Substitutions in a nanobody against a small nuclear ribonucleoprotein

Our target was a small nuclear ribonucleoprotein from Nitrososphaeria, with this sequence: MSSPNNQSTNILHGSLNKDILLKLKGKRTIKGKLKSFDQYMNLTLENATEIFEGDKTQEMGEIFIKGENIVIIATD

Our starting binder was this nanobody, numbered sequentially along its chain: DVQLVESGGGLVQPGGSLRLSCAYSGSISGIVSMDWYRQAPGKERELVAGIDIGSSDYADSTNYADSVKGRFTISRDSAKNTVYLQMNSLKPEDTAVYYCNALLYLRGRVYNYWGQGTQVTVSS

A model of the two together, with the target as the first chain:
């Protein structure tokens, strides 16, 4: 399990209540509005949507993501 | 737009090696990952190897399909805007068209770009 550095936490502060993109283990891609996070990069997303090949999507609502499963956090 | 150009494919004997290159150019801001996929005749496209570039993490991370672990190595030269796939110990089962893919996140939107592919044939 990898832990994020302090720069990752600073970027997340700037992204609260904004859409972010996550790539998770298993090549999963999720976009959602960042509601909260902790020092271990566990995240809560609102209005989360999983994105599949062919532009197919699945609405997931509010979800909790354990930091250990996150490979990429992309922000604006 | 992002443009991806694959090269390095060819015909090789079983046990041989090839190195594929994917040169990427254009509006490359926002690339979050670069992946190699392959598609054999009559089969679905499958992930082979990937590099995740991550905006909040300085180190690239790599991943591989189980069928290629230990034989293939993905790498990136950011100065040349090129991703490589070093393919060793090639088997007839590796015969496929190999495609480069870039995943971008920009202005709240997700984009996927694909190259035209390069043929790899491992003769039996």
């Amino acid at each position: 399990m990898s832990s994020p550095n302090n720069q990752s936490t600073n970027i997340l502060h700037g992204s609260l209540n904004k859409d972010i993109l996550l790539k998770l283990k298993g090549k999963r891609t999720i976009k959602g509005k960042l509601k909260s996070f902790d020092q271990y990069m566990n995240l809560t997303l609102e209005n989360a949507t999983e994105i599949f090949e062919g532009d197919k999507t699945q609405e997931m609502g509010e979800i909790f993501i354990k930091g250990e499963n996150i490979v990429i956090i992309a922000t604006d | 737009d992002v443009q991806l150009v694959e090269s390095g494919g060819g015909l090789v004997q079983p046990g041989g090696s090839l190195r594929l290159s994917c040169a990427y150019s254009g509006s490359i801001s926002g690339i979050v990952s670069m992946d190699w996929y392959r598609q054999a005749p009559g089969k679905e496209r499958e992930l082979v190897a990937g590099i995740d570039i991550g905006s909040s993490d300085y180190a690239d991370s790599t991943n591989y399909a189980d069928s290629v672990k230990g034989r293939f190595t993905i790498s990136r030269d950011s100065a040349k805007n090129t991703v490589y796939l070093q393919m060793n110990s090639l088997k007839p089962e590796d015969t496929a068209v190999y495609y480069c893919n870039a995943l971008l996140y920009l202005r709240g939107r997700v984009y996927n770009y694909w190259g035209q592919g390069t043929q790899v044939t491992v003769s039996s």

Every structure and outcome here was computed from predictions of the binding interface, and none was measured.

In the first step, the substitutions S to H at position 56 and L to S at position 103 were together predicted to be neutral for affinity. In CDR2, histidine packed against the target's I11, which serine had only grazed. In CDR3, removing leucine cost its contact with the target's K23. Perhaps gain and loss cancelled. The starting design remained our reference, the best design so far.

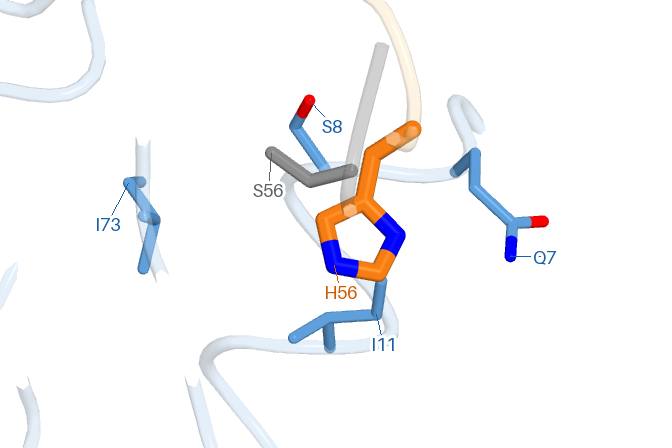
Here is S to H at position 56, with the old side chain gray, the new one orange, and target residues Q7, S8, I11 and I73 blue. In every panel, a dashed line is a polar contact in that particular model; the text goes by what most predictions agree on, which may be fewer bonds.

The next variant, Y to V at position 105 with R to L at position 107, lost predicted affinity. In CDR3, the tyrosine had lain against the target's I20, L21, K31, A74 and T75, while the arginine's backbone hydrogen-bonded to target D76. The variant could not be placed reliably, so we can only suspect that valine was too small.

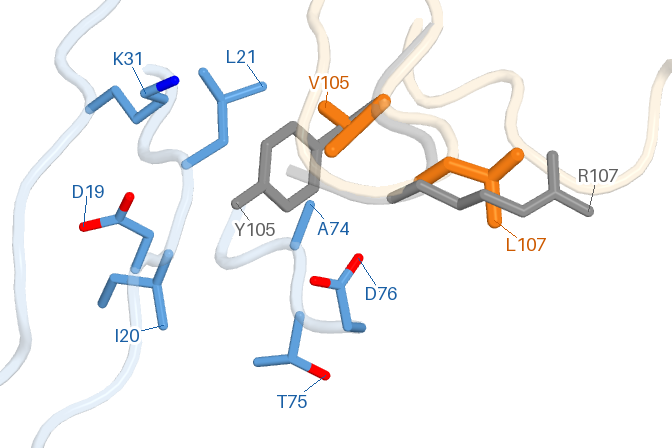
Y to V at position 105 and R to L at position 107 are overlaid on the earlier pose, near target I20, K31 and D76.

Binding was then modelled for Y to F at position 58, which neither helped nor hurt. Neither ring made lasting contact from this CDR2 position, so the hydroxyl apparently had little to do. The reference stood.

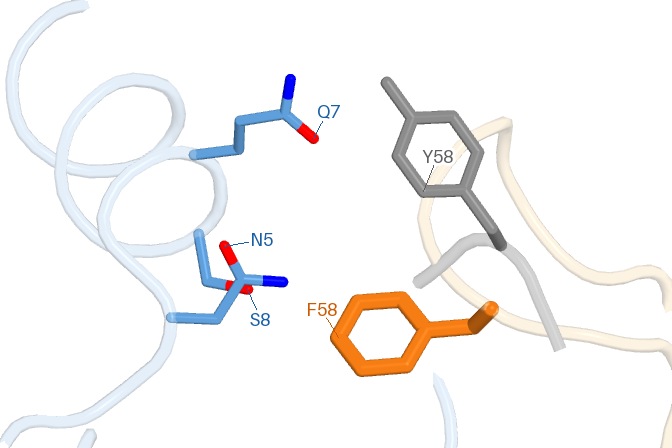
Y to F at position 58 appears with target N5, Q7 and S8.

The substitution S to N at position 55 was also neutral for predicted affinity. This CDR2 serine had hydrogen-bonded to the backbone of target I73, which asparagine merely brushed. Elsewhere, the binder's D52 gained a salt bridge to target K27, possibly compensating. The change was not kept.

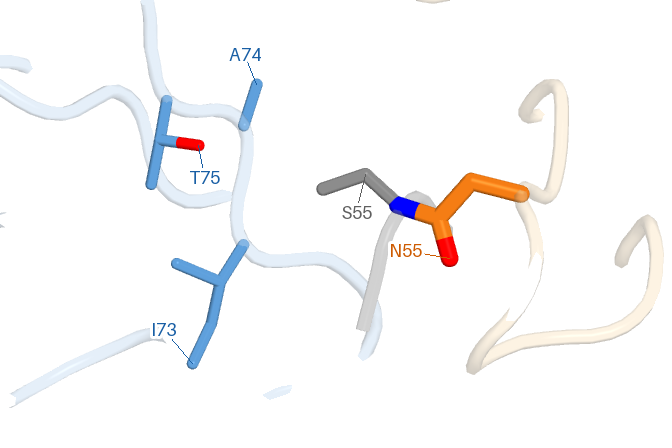
S to N at position 55 is shown beside target I73, A74 and T75.

The variant with Y to F at position 105 gained predicted affinity and became the reference. Notice that it gave up a hydrogen bond to the backbone of target D19. The ring now packed against that residue and still covered the target's I20, L21, K31, A74 and T75. Burying a hydroxyl means stripping water from it, and here the hydrogen bond may not have repaid that cost.

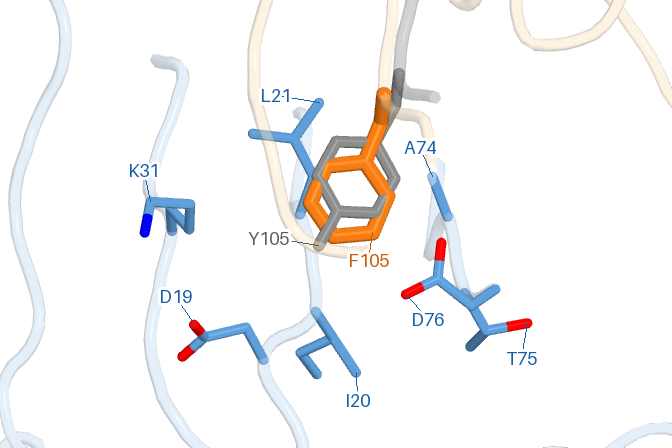
Y to F at position 105 sits among target D19, I20, L21, K31 and A74.

Binding was modelled next for L to R at position 103 with F to W at position 105, which hurt greatly and was discarded. Leucine had lightly touched the target's L21, K23 and T29. Arginine might have been repelled by that lysine, or tryptophan might have crowded the phenylalanine's site, but with no dependable structure both remained guesses.

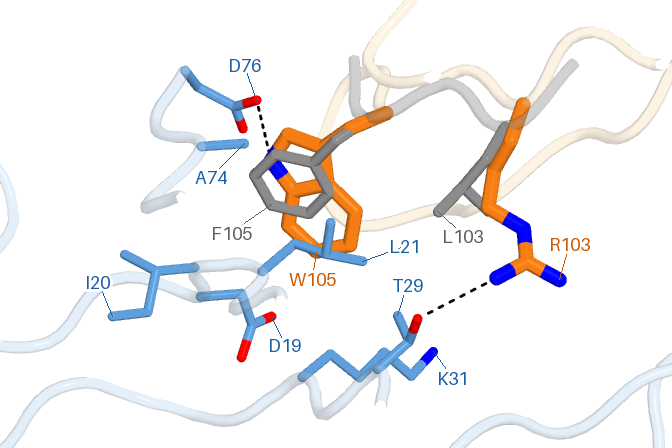
L to R at position 103 and F to W at position 105 appear with target L21, T29 and K31.

The substitutions S to H at position 33 and D to E at position 52 reduced predicted affinity, leaving the reference unchanged. Both original residues had held the target's K23, serine from CDR1 by a hydrogen bond and aspartate from CDR2 by a salt bridge. Larger side chains may not have fitted around that lysine, although the variant's placement was too uncertain to tell.

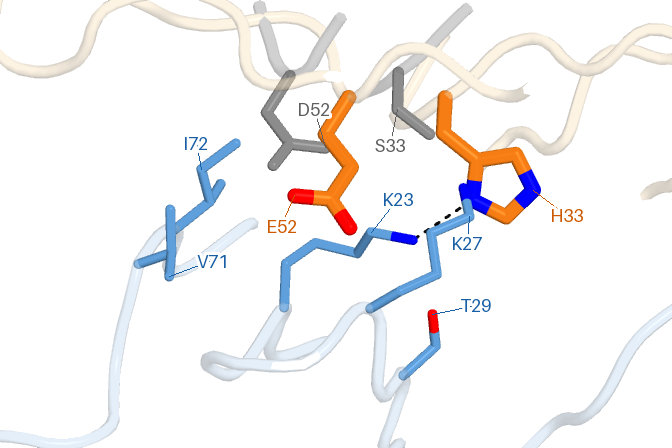
S to H at position 33 and D to E at position 52 appear with target K23, K27 and I72.

The variant with D to V at position 57 and Y to F at position 58 gained a great deal of predicted affinity. Neither CDR2 position had made steady contact before. Now valine packed against Q7, S8 and I11 on the target's helix, and phenylalanine against the target's hydrophobic run of I70, V71, I72 and I73. Remember that this phenylalanine alone had been neutral in an earlier background. Replacing the charged aspartate plausibly let both residues settle onto the target. We carried both forward in the new reference.

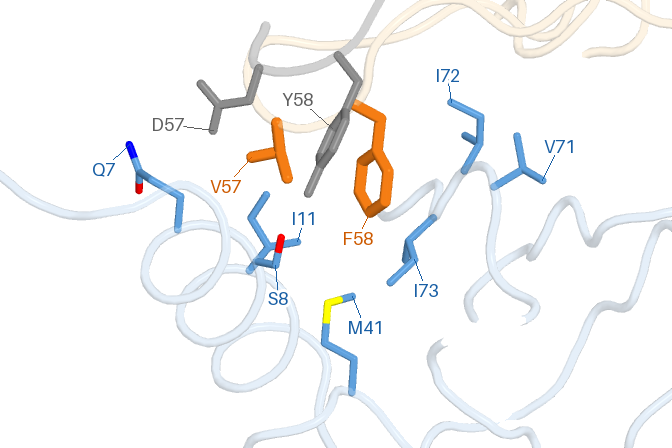
D to V at position 57 and Y to F at position 58 appear near target I11, V71 and I73, with the old binder overlaid on the new pose.

Binding was then computed for F to L at position 105, which hurt badly. Leucine kept the target's I20, A74 and T75 and reached D76, but let go of D19, L21 and K31. Being hydrophobic was apparently not enough without the breadth of a flat ring, and phenylalanine stayed.

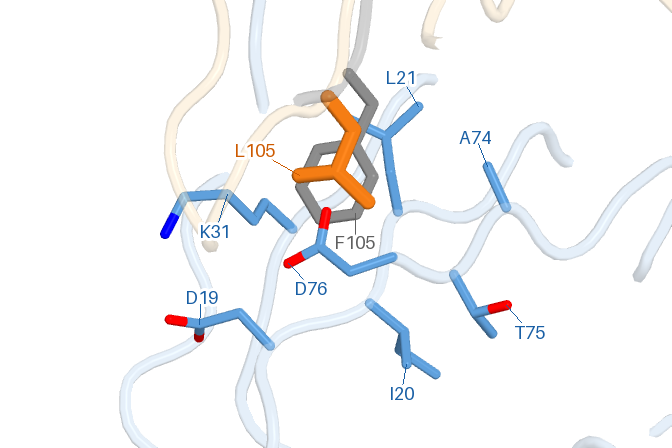
F to L at position 105 is shown with target I20, L21, K31 and T75.

The substitution F to M at position 105 sharply reduced predicted affinity too, and was dropped. Methionine touched the target's I20, L21 and T75 but missed D19, K31 and A74. A flexible chain seemed no better able to replace the ring than a branched one.

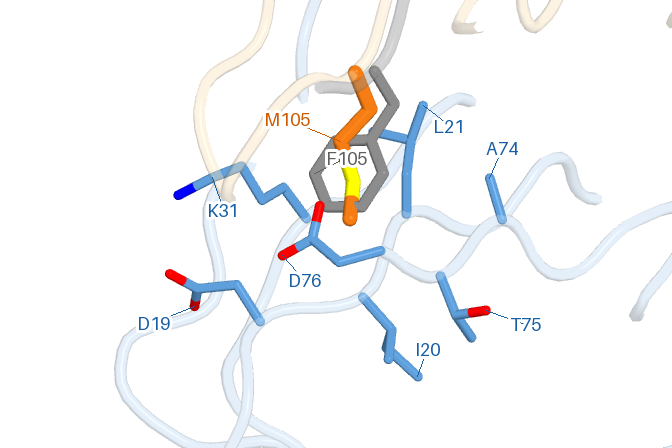
F to M at position 105 is shown with target I20, L21, K31 and T75.

The variant with D to N at position 52 and F to Y at position 58 lost predicted affinity. Uncharged asparagine rested on the target's I72 and gave up the salt bridges to its K23 and K27. Tyrosine lost target I70 and brought a hydroxyl to a greasy surface. Either could have been responsible, and neither was kept.

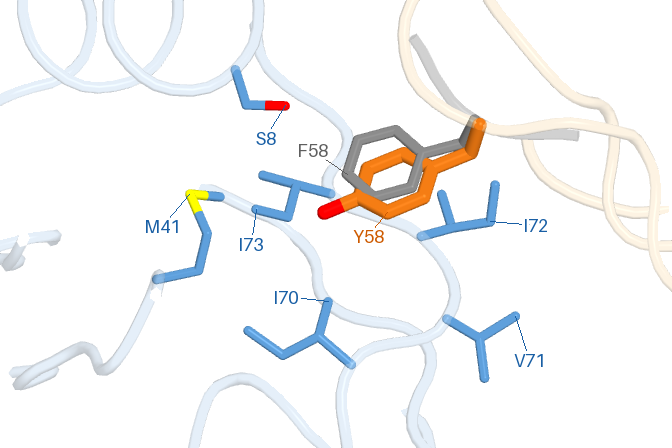
F to Y at position 58 appears beside target I70, V71, I72 and I73.

In the next step, binding was modelled for D to M at position 52 with I to N at position 53, which hurt. Methionine packed against the target's K23, V71 and I72, but could form no salt bridges. Its CDR2 neighbor only skimmed target I72, before and after. Lost charge pairing seemed the likelier cause, though this step did not isolate it. The reference held.

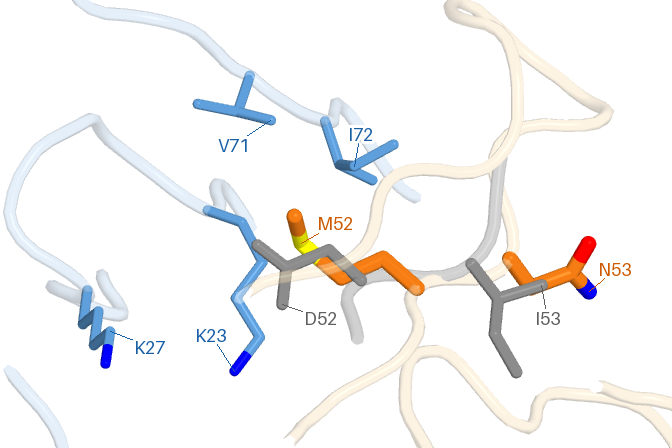
D to M at position 52 and I to N at position 53 appear with target K23, K27, V71 and I72.

The substitutions V to F at position 57 and V to L at position 110 lowered expected affinity and were set aside. Phenylalanine kept the target's S8 and I11 but lost Q7. Leucine, in CDR3, added target L21 to the existing contacts with K31 and I51. The ring may have been too bulky beside the helix, but the contacts did not settle the cause.

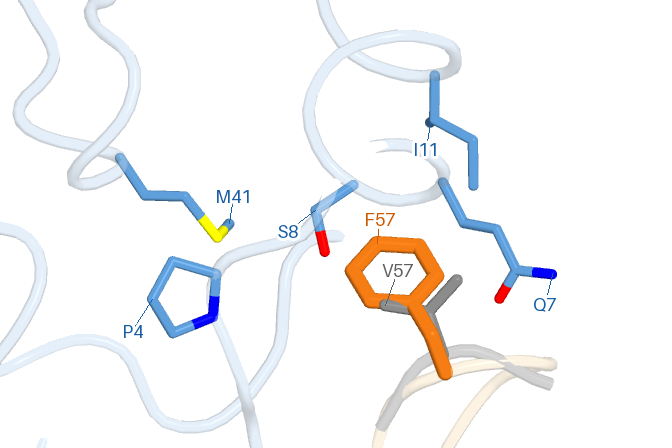
V to F at position 57 is shown beside target Q7, S8 and I11.

The variant with D to Y at position 52 and F to W at position 105 lost a great deal of predicted affinity and was rejected. Tyrosine traded both salt bridges for packing on the target's K23, V71 and I72, and the binder's S33 lost its hydrogen bond to that lysine. Tryptophan touched the same residues as phenylalanine. That pointed toward the broken polar contacts, without clearing the larger ring.

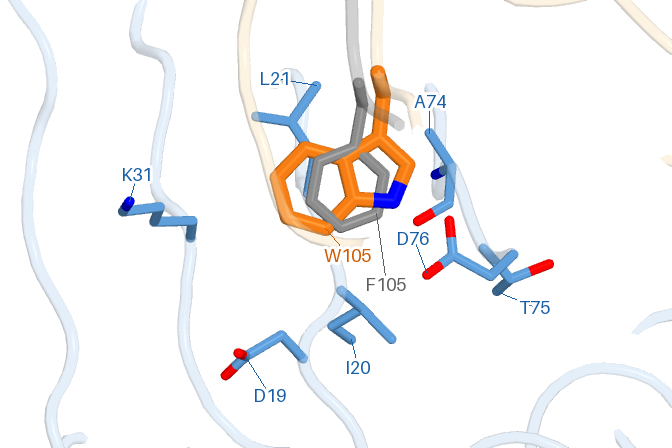
F to W at position 105 sits among target D19, I20, L21, K31 and A74.

Binding was computed for F to Y at position 105, which hurt. The restored hydroxyl hydrogen-bonded to the backbones of target D19 and I20, while the binder's S33 lost its bond to target K23. Once again, the hydroxyl's bonds seemed not to cover the cost of accommodating it, and we kept phenylalanine.

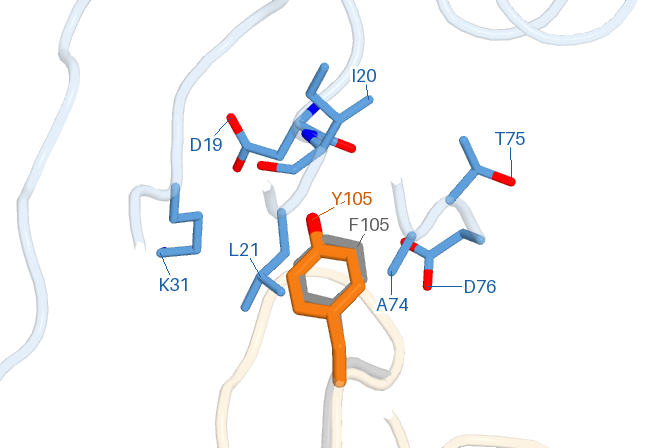
F to Y at position 105 appears with target D19, I20, L21 and K31.

The substitution F to E at position 58 reduced predicted affinity and went no further. Glutamate hardly reached the target's V71, I72 and I73, where the ring had packed, and the binder's V57 lost contact with target Q7. A charged group was presumably a poor match for this nonpolar strand.

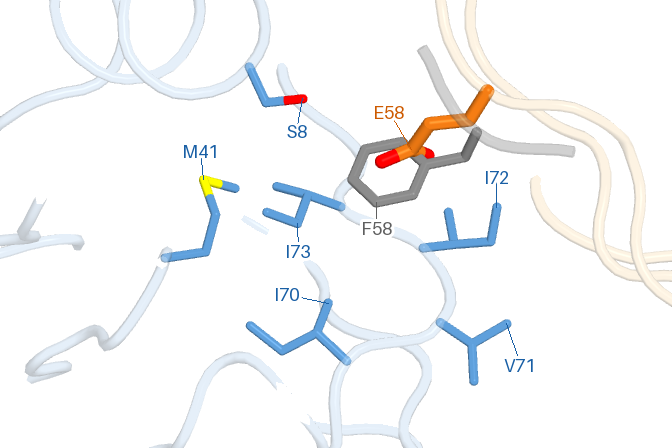
F to E at position 58 is shown with target M41, V71, I72 and I73.

The variant with S to N at position 55 and V to I at position 110 gained predicted affinity and became the reference. By now serine had no lasting contact, whereas asparagine hydrogen-bonded to the backbone of target I73. Isoleucine met the target's K31 and I51 as valine had, perhaps more snugly. Asparagine had been neutral earlier, so the changes around it may have given it a role, but neither substitution could be credited alone.

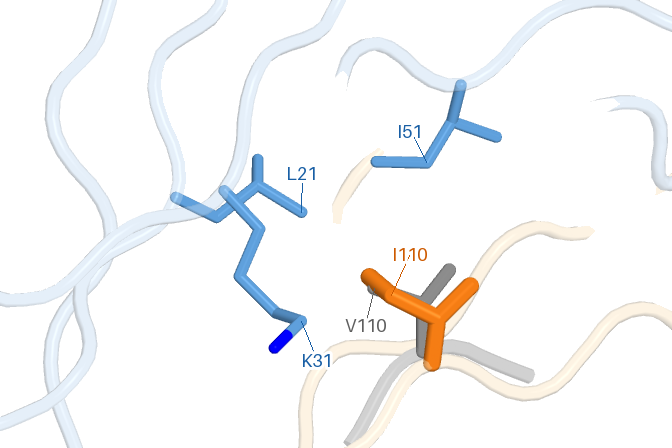
V to I at position 110 appears beside target L21, K31 and I51.

That design was the best overall, carrying N55, V57, F58, F105 and I110. Its interface was modelled with confidence, and it was predicted to bind far better than the start. Its sequence was: DVQLVESGGGLVQPGGSLRLSCAYSGSISGIVSMDWYRQAPGKERELVAGIDIGNSVFADSTNYADSVKGRFTISRDSAKNTVYLQMNSLKPEDTAVYYCNALLFLRGRIYNYWGQGTQVTVSS

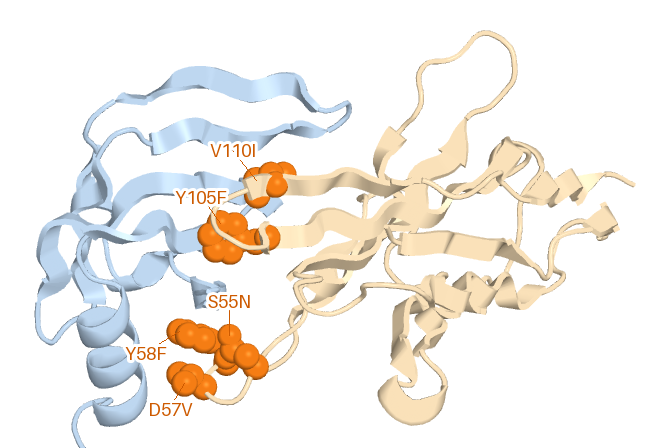
The whole final complex shows the target pale blue, the binder pale orange, and the substituted side chains as orange spheres.

So what did this target want from a binder? The predictions favored phenylalanine at binder position 105, spread across the target's patch around I20, L21, K31 and A74. They favored a hydrophobic pair in CDR2, with a compact valine at 57 against the target's helix and phenylalanine at 58 against its V71 to I73. They also favored keeping short polar partners for the target's K23 and K27, namely the binder's S33, D35 and D52, although D35 was never varied and the others changed only in double substitutions. Asparagine at 55 and isoleucine at 110 added to predicted binding as a pair.

The predictions argued against aliphatic side chains or a ring hydroxyl at binder position 105, and against a negative charge at 58. Less certainly, because the evidence came from paired changes, they discouraged tryptophan at 105, a bulky ring at 57, and giving up the aspartate at 52.